The binder covers a largely helical surface of the serine/threonine-protein kinase RsbW from Candidatus Kryptonia, where leucine, isoleucine and tyrosine side chains lie among charged groups and beside a loop. The starting design is an 81-residue minibinder that meets this surface with two helices. Every structure here is computed, and every verdict on binding is a prediction rather than a measurement.

Target sequence: MTLEIKERLDIGKISDLRAKVKDFLLSNEIDDETAGDVELVVSEILTNIYKHSYKGNDGDVVIRVWVNDEKIEISIRDFGEKFAPEKVKEPDPEVLADHGYGLYIASQIMDKIEYILSHESGMEVILTKYLKKNG

Starting binder: MTEKEKREKELFDSAREYLVLNAQVQDKEAALRALYGARIANGDGPVEVLLAELEEGLQEVADVFNPLKEKVDARIDALQQ

Computed backbone of the complex, before any changes:
């Protein structure tokens, strides 16, 4: 019920990394639509890390995924430069710009998004989606 | 459904479509980079020629997808007016 990925993030790896997360979710009884939506959120977070934490350079990431009957929880940890959290705070649908679409969609798909800035270097994003009880 | 709820759903769907287009570009670019990385490693030709071919392929992806993304971006702008 847990997955850990430790990888060097480069421009060509985002596709593979998000596919590994999606495949893990599907293997743990998550439906295609939910797994696809979470995959898009993961893709946007990794893109932001590459562009803003690593400034378009390669850098390490640690992705951890926990799945149980109650929730999906994903941690994405980078070791680059911290970037301004106010740009990633609650997106305003009335002034959405192209660089804000990822965070807007993340806020709509995930039940909780937490940013951990207290690490000595880099950031950690924790994404939580609660699962419906089987009805 | 209220007019506000309808607009919000359309905004969500359009923003999601934009992200799907981004993911498709990422997939195509990753495939091109993997292909040319392998060709360079195999010695399949002069490196500067292979890199020029890669750049041309990446530009072709952008030429196809940028107009599509611009259309979605314009639709989102219209929804926010």
């Amino acid at each position: 019920m847990t997955l850990e990925i430790k990888e060097r993030l480069d421009i060509g790896k985002i596709s593979d990394l998000r596919a590994k997360v999606k495949d893990f979710l599907l293997s743990n009884e998550i439906d295609d639509e939910t797994a696809g939506d979470v995959e898009l959120v993961v893709s946007e977070i990794l893109t932001n890390i590459y562009k803003h934490s690593y400034k378009g350079n390669d850098g390490d990431v640690v992705i951890r995924v926990w799945v149980n009957d109650e929730k999906i929880e994903i941690s994405i940890r980078d070791f680059g430069e911290k970037f301004a959290p106010e740009k990633v705070k609650e997106p305003d649908p009335e002034v959405l710009a192209d660089h804000g679409y990822g965070l807007y969609i993340a806020s709509q798909i995930m039940d909780k998004i937490e940013y951990i800035l207290s690490h000595e270097s880099g950031m950690e994003v924790i994404l939580t989606k609660y699962l419906k009880k089987n009805g | 459904m209220t007019e506000k709820e309808k607009r919000e759903k359309e905004l969500f769907d359009s923003a999601r479509e934009y992200l799907v287009l981004n993911a498709q570009v990422q997939d195509k670019e990753a495939a091109l980079r993997a292909l040319y990385g392998a060709r360079i490693a195999n010695g399949d030709g002069p490196v500067e020629v292979l890199l020029a071919e890669l750049e041309e392929g990446l530009q072709e992806v952008a030429d196809v997808f940028n107009p599509l993304k611009e259309k979605v971006d314009a639709r989102i702008d219209a929804l926010q007016q």

Each variant is made from, and compared with, the template, meaning the best design so far. Changes are always in the binder.

Arg16Asn shortens a helix 1 residue that forms a salt bridge with target Asp37 and rests against Leu40. It is predicted to impair binding severely. No reliable pose emerges, so the contacts cannot show whether the lost charge or the lost hydrocarbon is responsible.

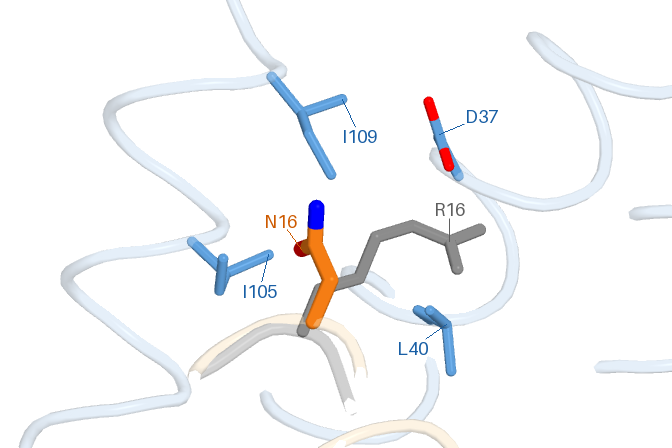
Arg16Asn near target Asp37, Leu40, Ile105 and Ile109, with the old side chain gray, the new one orange and target residues blue. In every panel, a dashed line is a polar contact in that particular model; some don't hold up in repeat predictions, and the text doesn't count them.

Arg16Leu removes the same contacts with target Asp37 and Leu40. Predicted binding stays about level. The leucine finds target Ile105, while binder Val20 leaves target Leu40. Since leucine serves where asparagine does not, nonpolar contact can probably stand in for the salt bridge. The template keeps arginine.

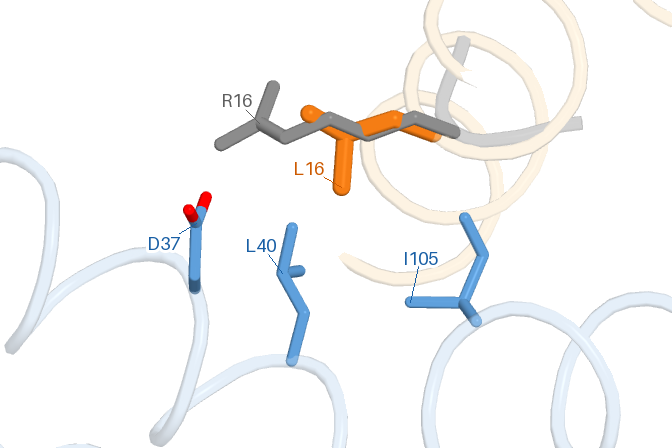
Arg16Leu with target Asp37, Leu40 and Ile105.

Asn22Ser trims a helix 1 residue that only grazes target Glu44, and is predicted to leave binding much as it was. Serine has no lasting partner. Elsewhere, hydrogen bonds to target Arg18 and Ser43 disappear, perhaps offset by new packing on Leu40 and Ile11. The change is not kept.

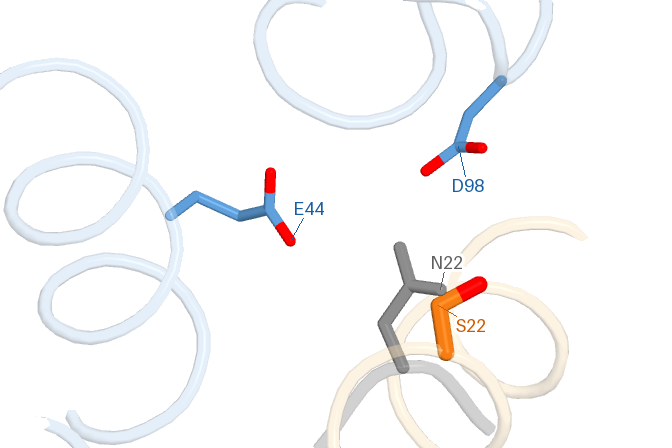
Asn22Ser with target Glu44 and Asp98.

Leu19Tyr, Ala23Val and Gln80Met come together. On helix 1, Leu19 lies against target Glu44, Tyr101, Gly102 and Ile105, and Ala23 makes a backbone hydrogen bond with target Arg18. On helix 2, Gln80 hydrogen-bonds to the backbone of target Pro93 and touches Val95 and Leu96. The combination is predicted to impair binding greatly. Tyr19 hydrogen-bonds to the target backbone at Leu40 and Glu44, Val23 makes only glancing contacts, and Met80 retains just target Pro93. Lost nonpolar packing may contribute, though no single change can be blamed.

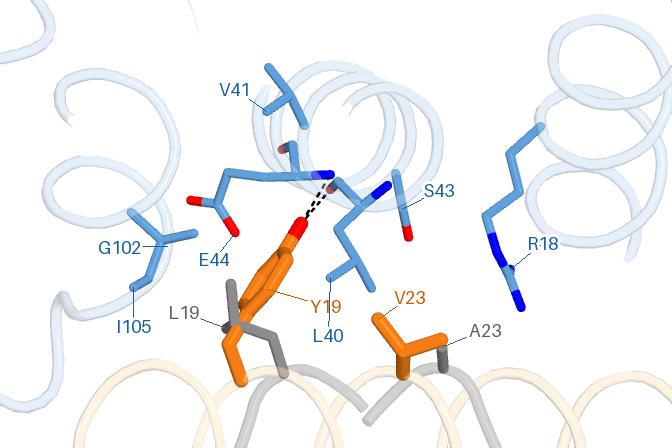
Leu19Tyr and Ala23Val among target Arg18, Leu40, Ser43, Glu44, Gly102 and Ile105.

On helix 2, Ile76Asp replaces a side chain that leans on target Tyr101. This is predicted to impair binding sharply. Aspartate still touches the tyrosine and even adds a hydrogen bond, which probably fails to repay the cost of taking a carboxylate partly out of water.

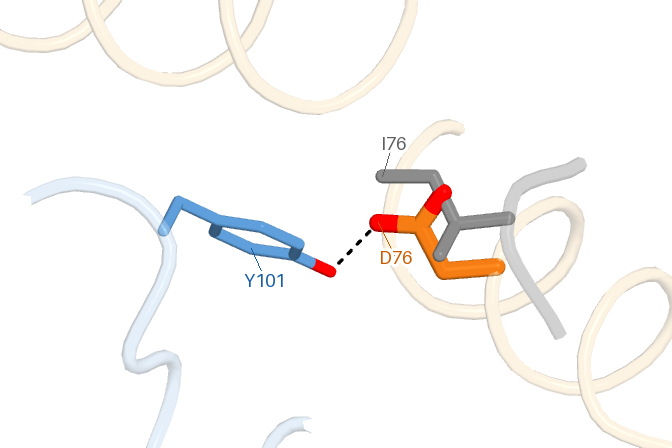
Ile76Asp beside target Tyr101.

Asp73Gly, also on helix 2, removes a side chain that hydrogen-bonds to target Tyr101. It is predicted to improve binding, and the variant becomes the template. Glycine holds the tyrosine through a backbone hydrogen bond, and the pose shifts: binder Ala15 leaves target Tyr101 for Gln108 and Ile109, while binder Phe12 exchanges target Ile105 and Gln108 for Asp37. Shedding the carboxylate may let the helices settle more favorably, although the contacts offer no clear explanation.

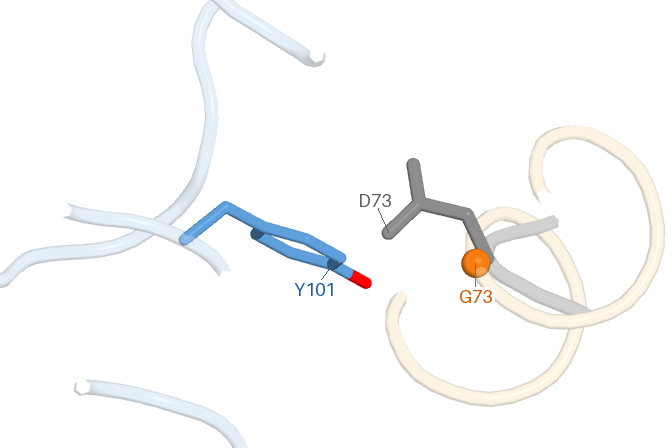
Asp73Gly beside target Tyr101.

Phe12Met replaces a helix 1 ring that now touches target Asp37 and Ile109. The predicted effect on binding is negligible. Methionine keeps the Ile109 contact, suggesting that a flexible nonpolar chain can do the ring's work. Phenylalanine stays in the template.

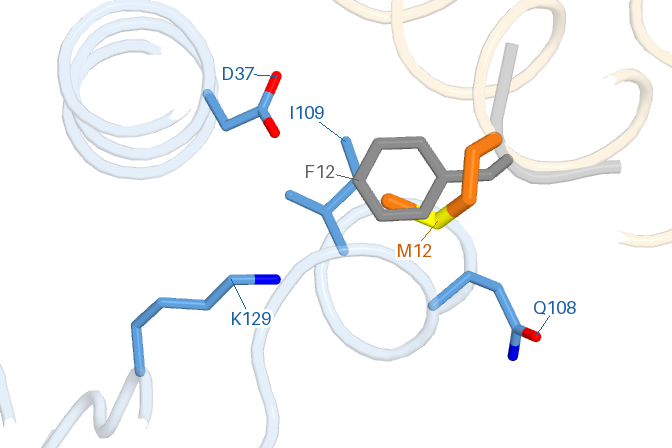
Phe12Met with target Asp37, Gln108, Ile109 and Lys129.

Arg33Glu reverses the charge of a helix 1 residue lying on target Ile11. Binding is predicted to hold steady, and arginine is retained. Glutamate touches the same isoleucine, so the contact probably depends on the carbon stem that both side chains offer.

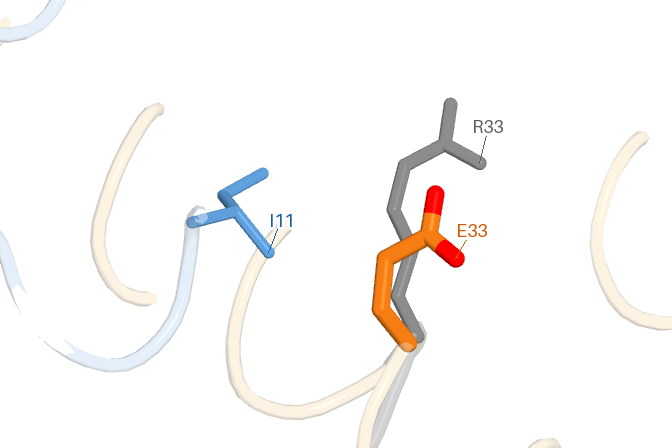
Arg33Glu beside target Ile11.

Tyr18Leu, Glu29Leu and Asp77Arg span both helices. On helix 1, Tyr18 covers target Tyr101 and Ile105, and Glu29 forms a salt bridge with target Lys51; on helix 2, Asp77 touches target Pro91. Together the changes are predicted to impair binding heavily, and the complex cannot be modelled with confidence. Losing an aromatic face and an ion pair could both matter, but neither can be separated from the charge reversal.

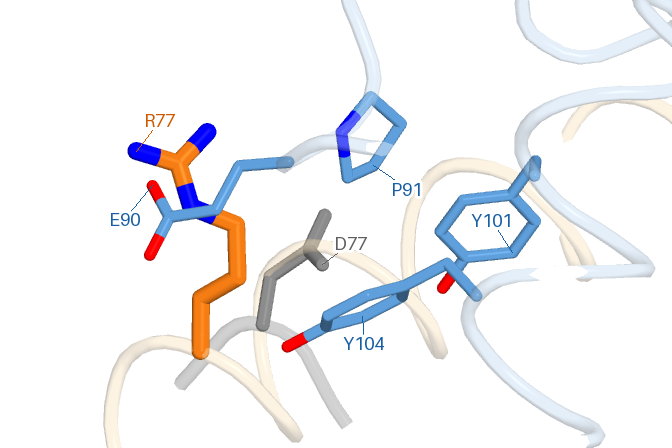
Asp77Arg near target Glu90, Pro91, Tyr101 and Tyr104.

Ala23Asn enlarges a helix 1 residue that, in this template, just brushes target Arg18, Leu40 and Ser43. It is predicted to impair binding greatly. The asparagine makes hydrogen bonds with Arg18 and Ser43, but the binder moves, and its Ala15 loses target Gln108 and Ile109. The added bulk seems to push the helix out of its seat.

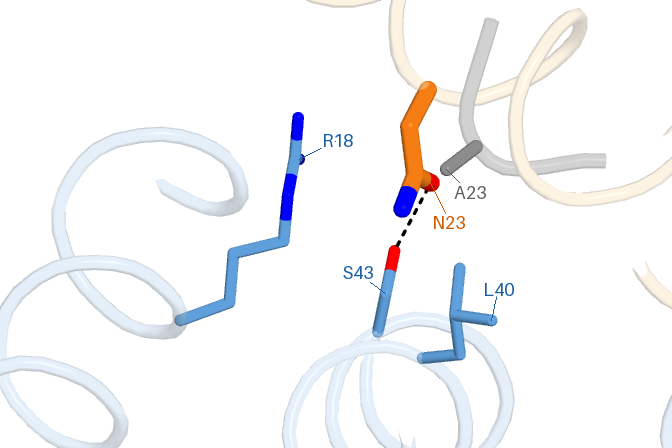
Ala23Asn with target Arg18, Leu40 and Ser43.

Ala23Leu puts a nonpolar side chain at the same lightly touching position. This too is predicted to impair binding by a wide margin. Leucine contacts target Arg18, Glu39 and Leu40, with a similar displacement and the same losses at binder Ala15. When polar and nonpolar replacements behave alike, size is the likely cause.

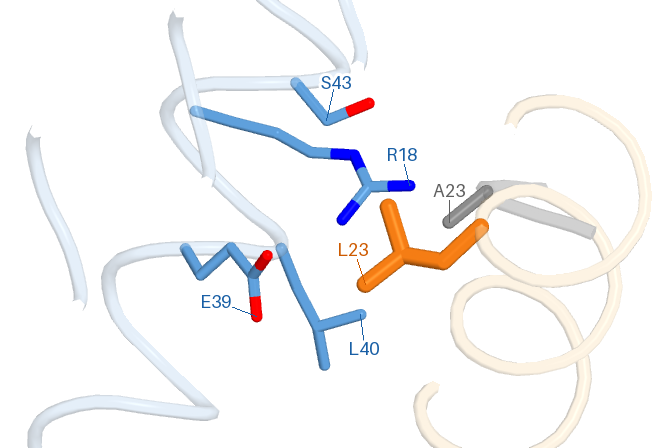
Ala23Leu with target Arg18, Glu39, Leu40 and Ser43.

Leu11Val, Arg16Lys and Asp27Arg all fall on helix 1. Leu11 grazes target Gln108, Arg16 forms salt bridges with target Glu33 and Asp37, and Asp27 pairs with target Arg18. The variant is predicted to impair binding severely. In a shifted pose, Val11 reaches target Tyr104, Lys16 bridges only to target Asp37, and Arg27 scarcely meets target Ser15. Two lost ion pairs and a positive charge near target Arg18 are plausible causes, none tested alone.

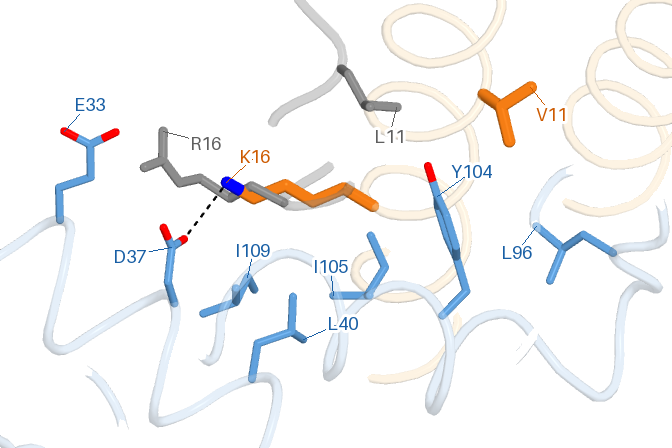
Arg16Lys and Leu11Val among target Glu33, Asp37, Leu40, Leu96 and Tyr104.

Another variant combines Arg16Asp, Leu19Lys and Glu29Asn. In the template, Arg16 pairs with target Glu33 and Asp37, Leu19 nestles among target Leu40, Val41, Glu44 and Ile105, and Glu29 pairs with target Lys51. These changes are predicted to impair binding drastically, leaving no dependable pose. An acid facing acids and a charge in a mostly nonpolar site would both be expected to cost something.

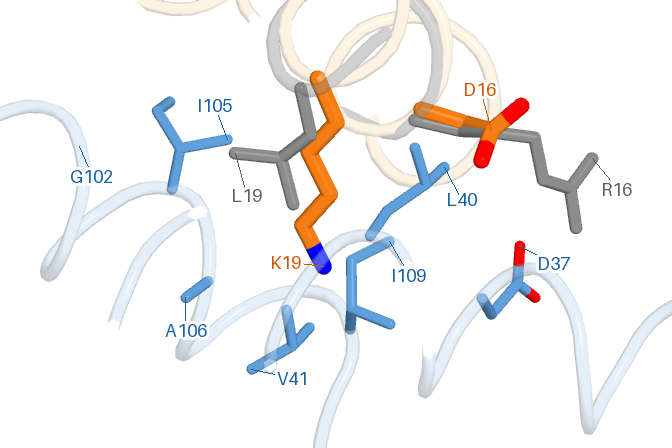
Leu19Lys and Arg16Asp near target Asp37, Leu40, Val41, Ile105 and Ile109.

Leu11Ser, Leu19Arg and Asp27Glu alter, respectively, the light touch on target Gln108, the packing around Leu40 and Ile105, and the salt bridge to Arg18. They are predicted to impair binding strongly, and the binder's placement becomes uncertain. Burying arginine's charge is a reasonable suspect, but the other changes may share the blame.

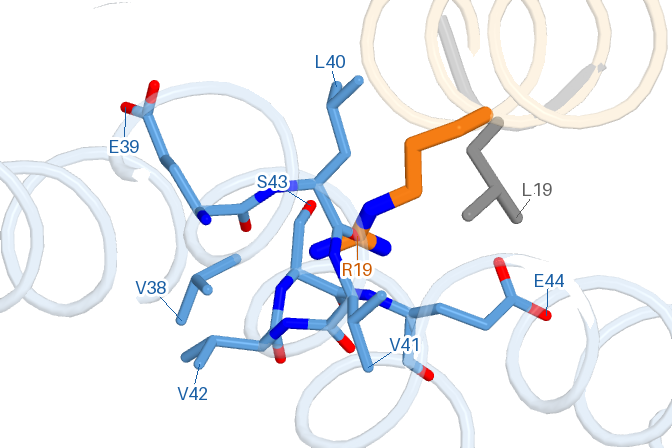
Leu19Arg beside the target stretch from Val38 to Glu44.

Leu19Arg is next joined by Asp27Tyr and Asp77Glu, replacing the same packed leucine and the partners of target Arg18 and Pro91. The set is predicted to impair binding greatly, again without a trustworthy pose. The recurrence fits a site that disfavors charge at position 19, though tyrosine also cannot keep the salt bridge to target Arg18.

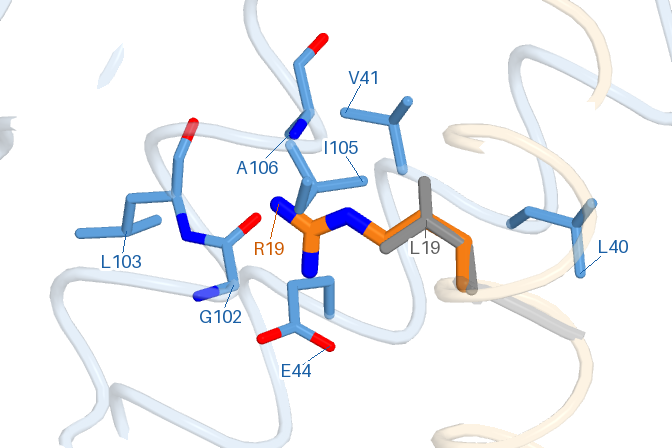
Leu19Arg near target Leu40, Val41, Glu44, Gly102 and Ile105.

Arg16Leu, Leu19Ile and Ala30Val act on the helix 1 residues that meet target Glu33 and Asp37, the patch around Leu40, and Ile11, respectively. The trio is predicted to impair binding severely, and no credible pose is available to explain why. Arg16Leu was tolerated alone, though on an earlier template. Isoleucine and valine both branch close to the backbone, which may suit a tightly seated helix poorly.

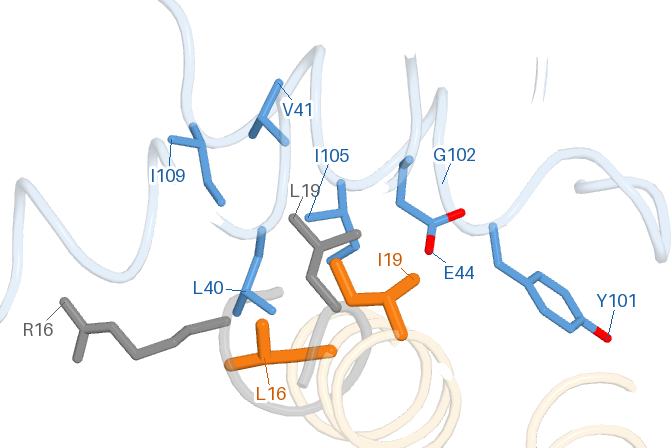
Leu19Ile and Arg16Leu near target Leu40, Val41, Glu44, Ile105 and Ile109.

Gln26Met replaces a helix 1 residue that hydrogen-bonds to the backbone of target Ile11 and touches Ile14. Little difference in binding is predicted. Methionine lies against target Ile11, Ile14 and Thr47, apparently trading the hydrogen bond for packing of similar worth. The template keeps glutamine.

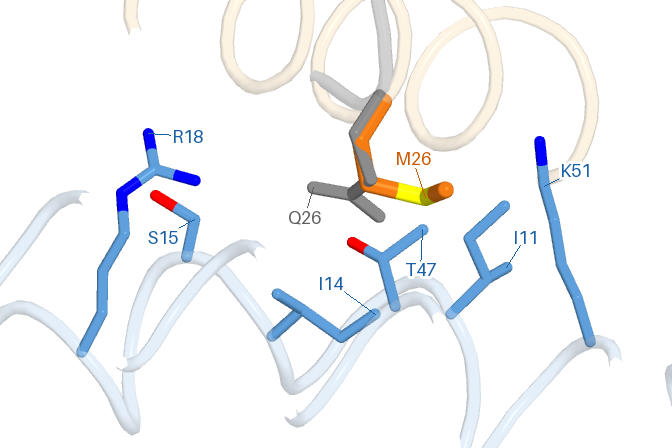
Gln26Met with target Ile11, Ile14, Arg18 and Thr47.

Ala15Met, Gln26Ile and Glu70Lys arrive together. On helix 1, Ala15 touches target Gln108 and Ile109, and Gln26 meets target Ile11 and Ile14; Glu70, on helix 2, has no regular partner. The variant is predicted to improve binding and becomes the template. Met15 rests on target Ile105 and Gln108, Ile26 on target Ile11, Ile14 and Thr47, and Lys70 on target Leu96. Broader nonpolar contact is the likely benefit, but the credit cannot be divided among the changes.

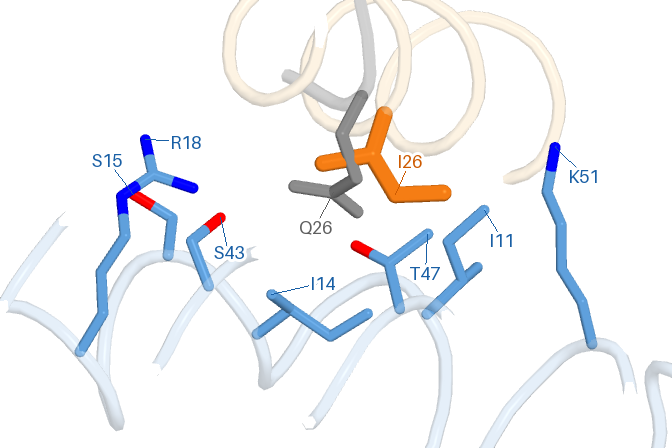
Gln26Ile with target Ile11, Ile14, Arg18 and Thr47.

This template is the best design overall. It carries Ala15Met, Gln26Ile, Glu70Lys and Asp73Gly, has a confidently modelled interface, and is predicted to bind far better than the starting design.

Final binder: MTEKEKREKELFDSMREYLVLNAQVIDKEAALRALYGARIANGDGPVEVLLAELEEGLQEVADVFNPLKKKVGARIDALQQ

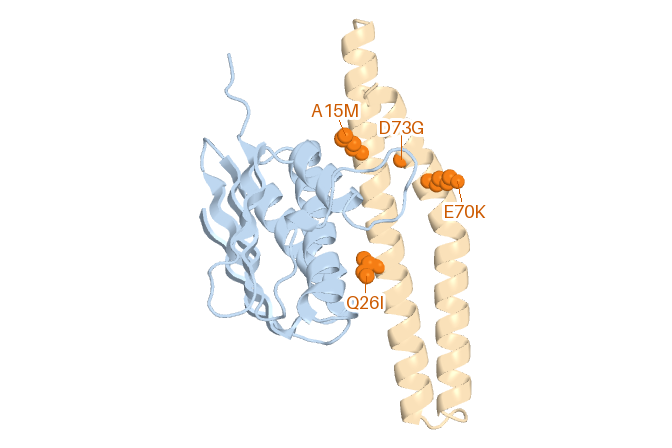
The final complex, with the target pale blue, the binder pale orange and side chains that differ from the start as orange spheres.

For this target, the predictions favor a first helix that presents nonpolar side chains flanked by matching charges. Binder Met15, Tyr18 and Leu19 surround target Ile105, with Leu19 also reaching target Leu40 and Val41. Binder Ile26, Ala30 and the stem of Arg33 cover target Ile11. Binder Arg16 pairs with target Glu33 and Asp37, and the acids at binder positions 27 and 29 pair with target Arg18 and Lys51. On helix 2, the favored residues are glycine at 73 and a nonpolar side chain at 76, while Lys70, Asp77 and Gln80 meet target Leu96, Tyr101 and Tyr104, respectively. Binder positions 12, 22, 26 and 33 allow some latitude.

The predictions disfavor enlarging binder Ala23, placing a short polar side chain at 16, or putting a carboxylate at 76. They also suggest keeping Leu19, although it is only ever replaced alongside other changes. An added hydrogen bond is no assurance of better predicted binding when it comes with a displaced helix or a charge at a nonpolar contact.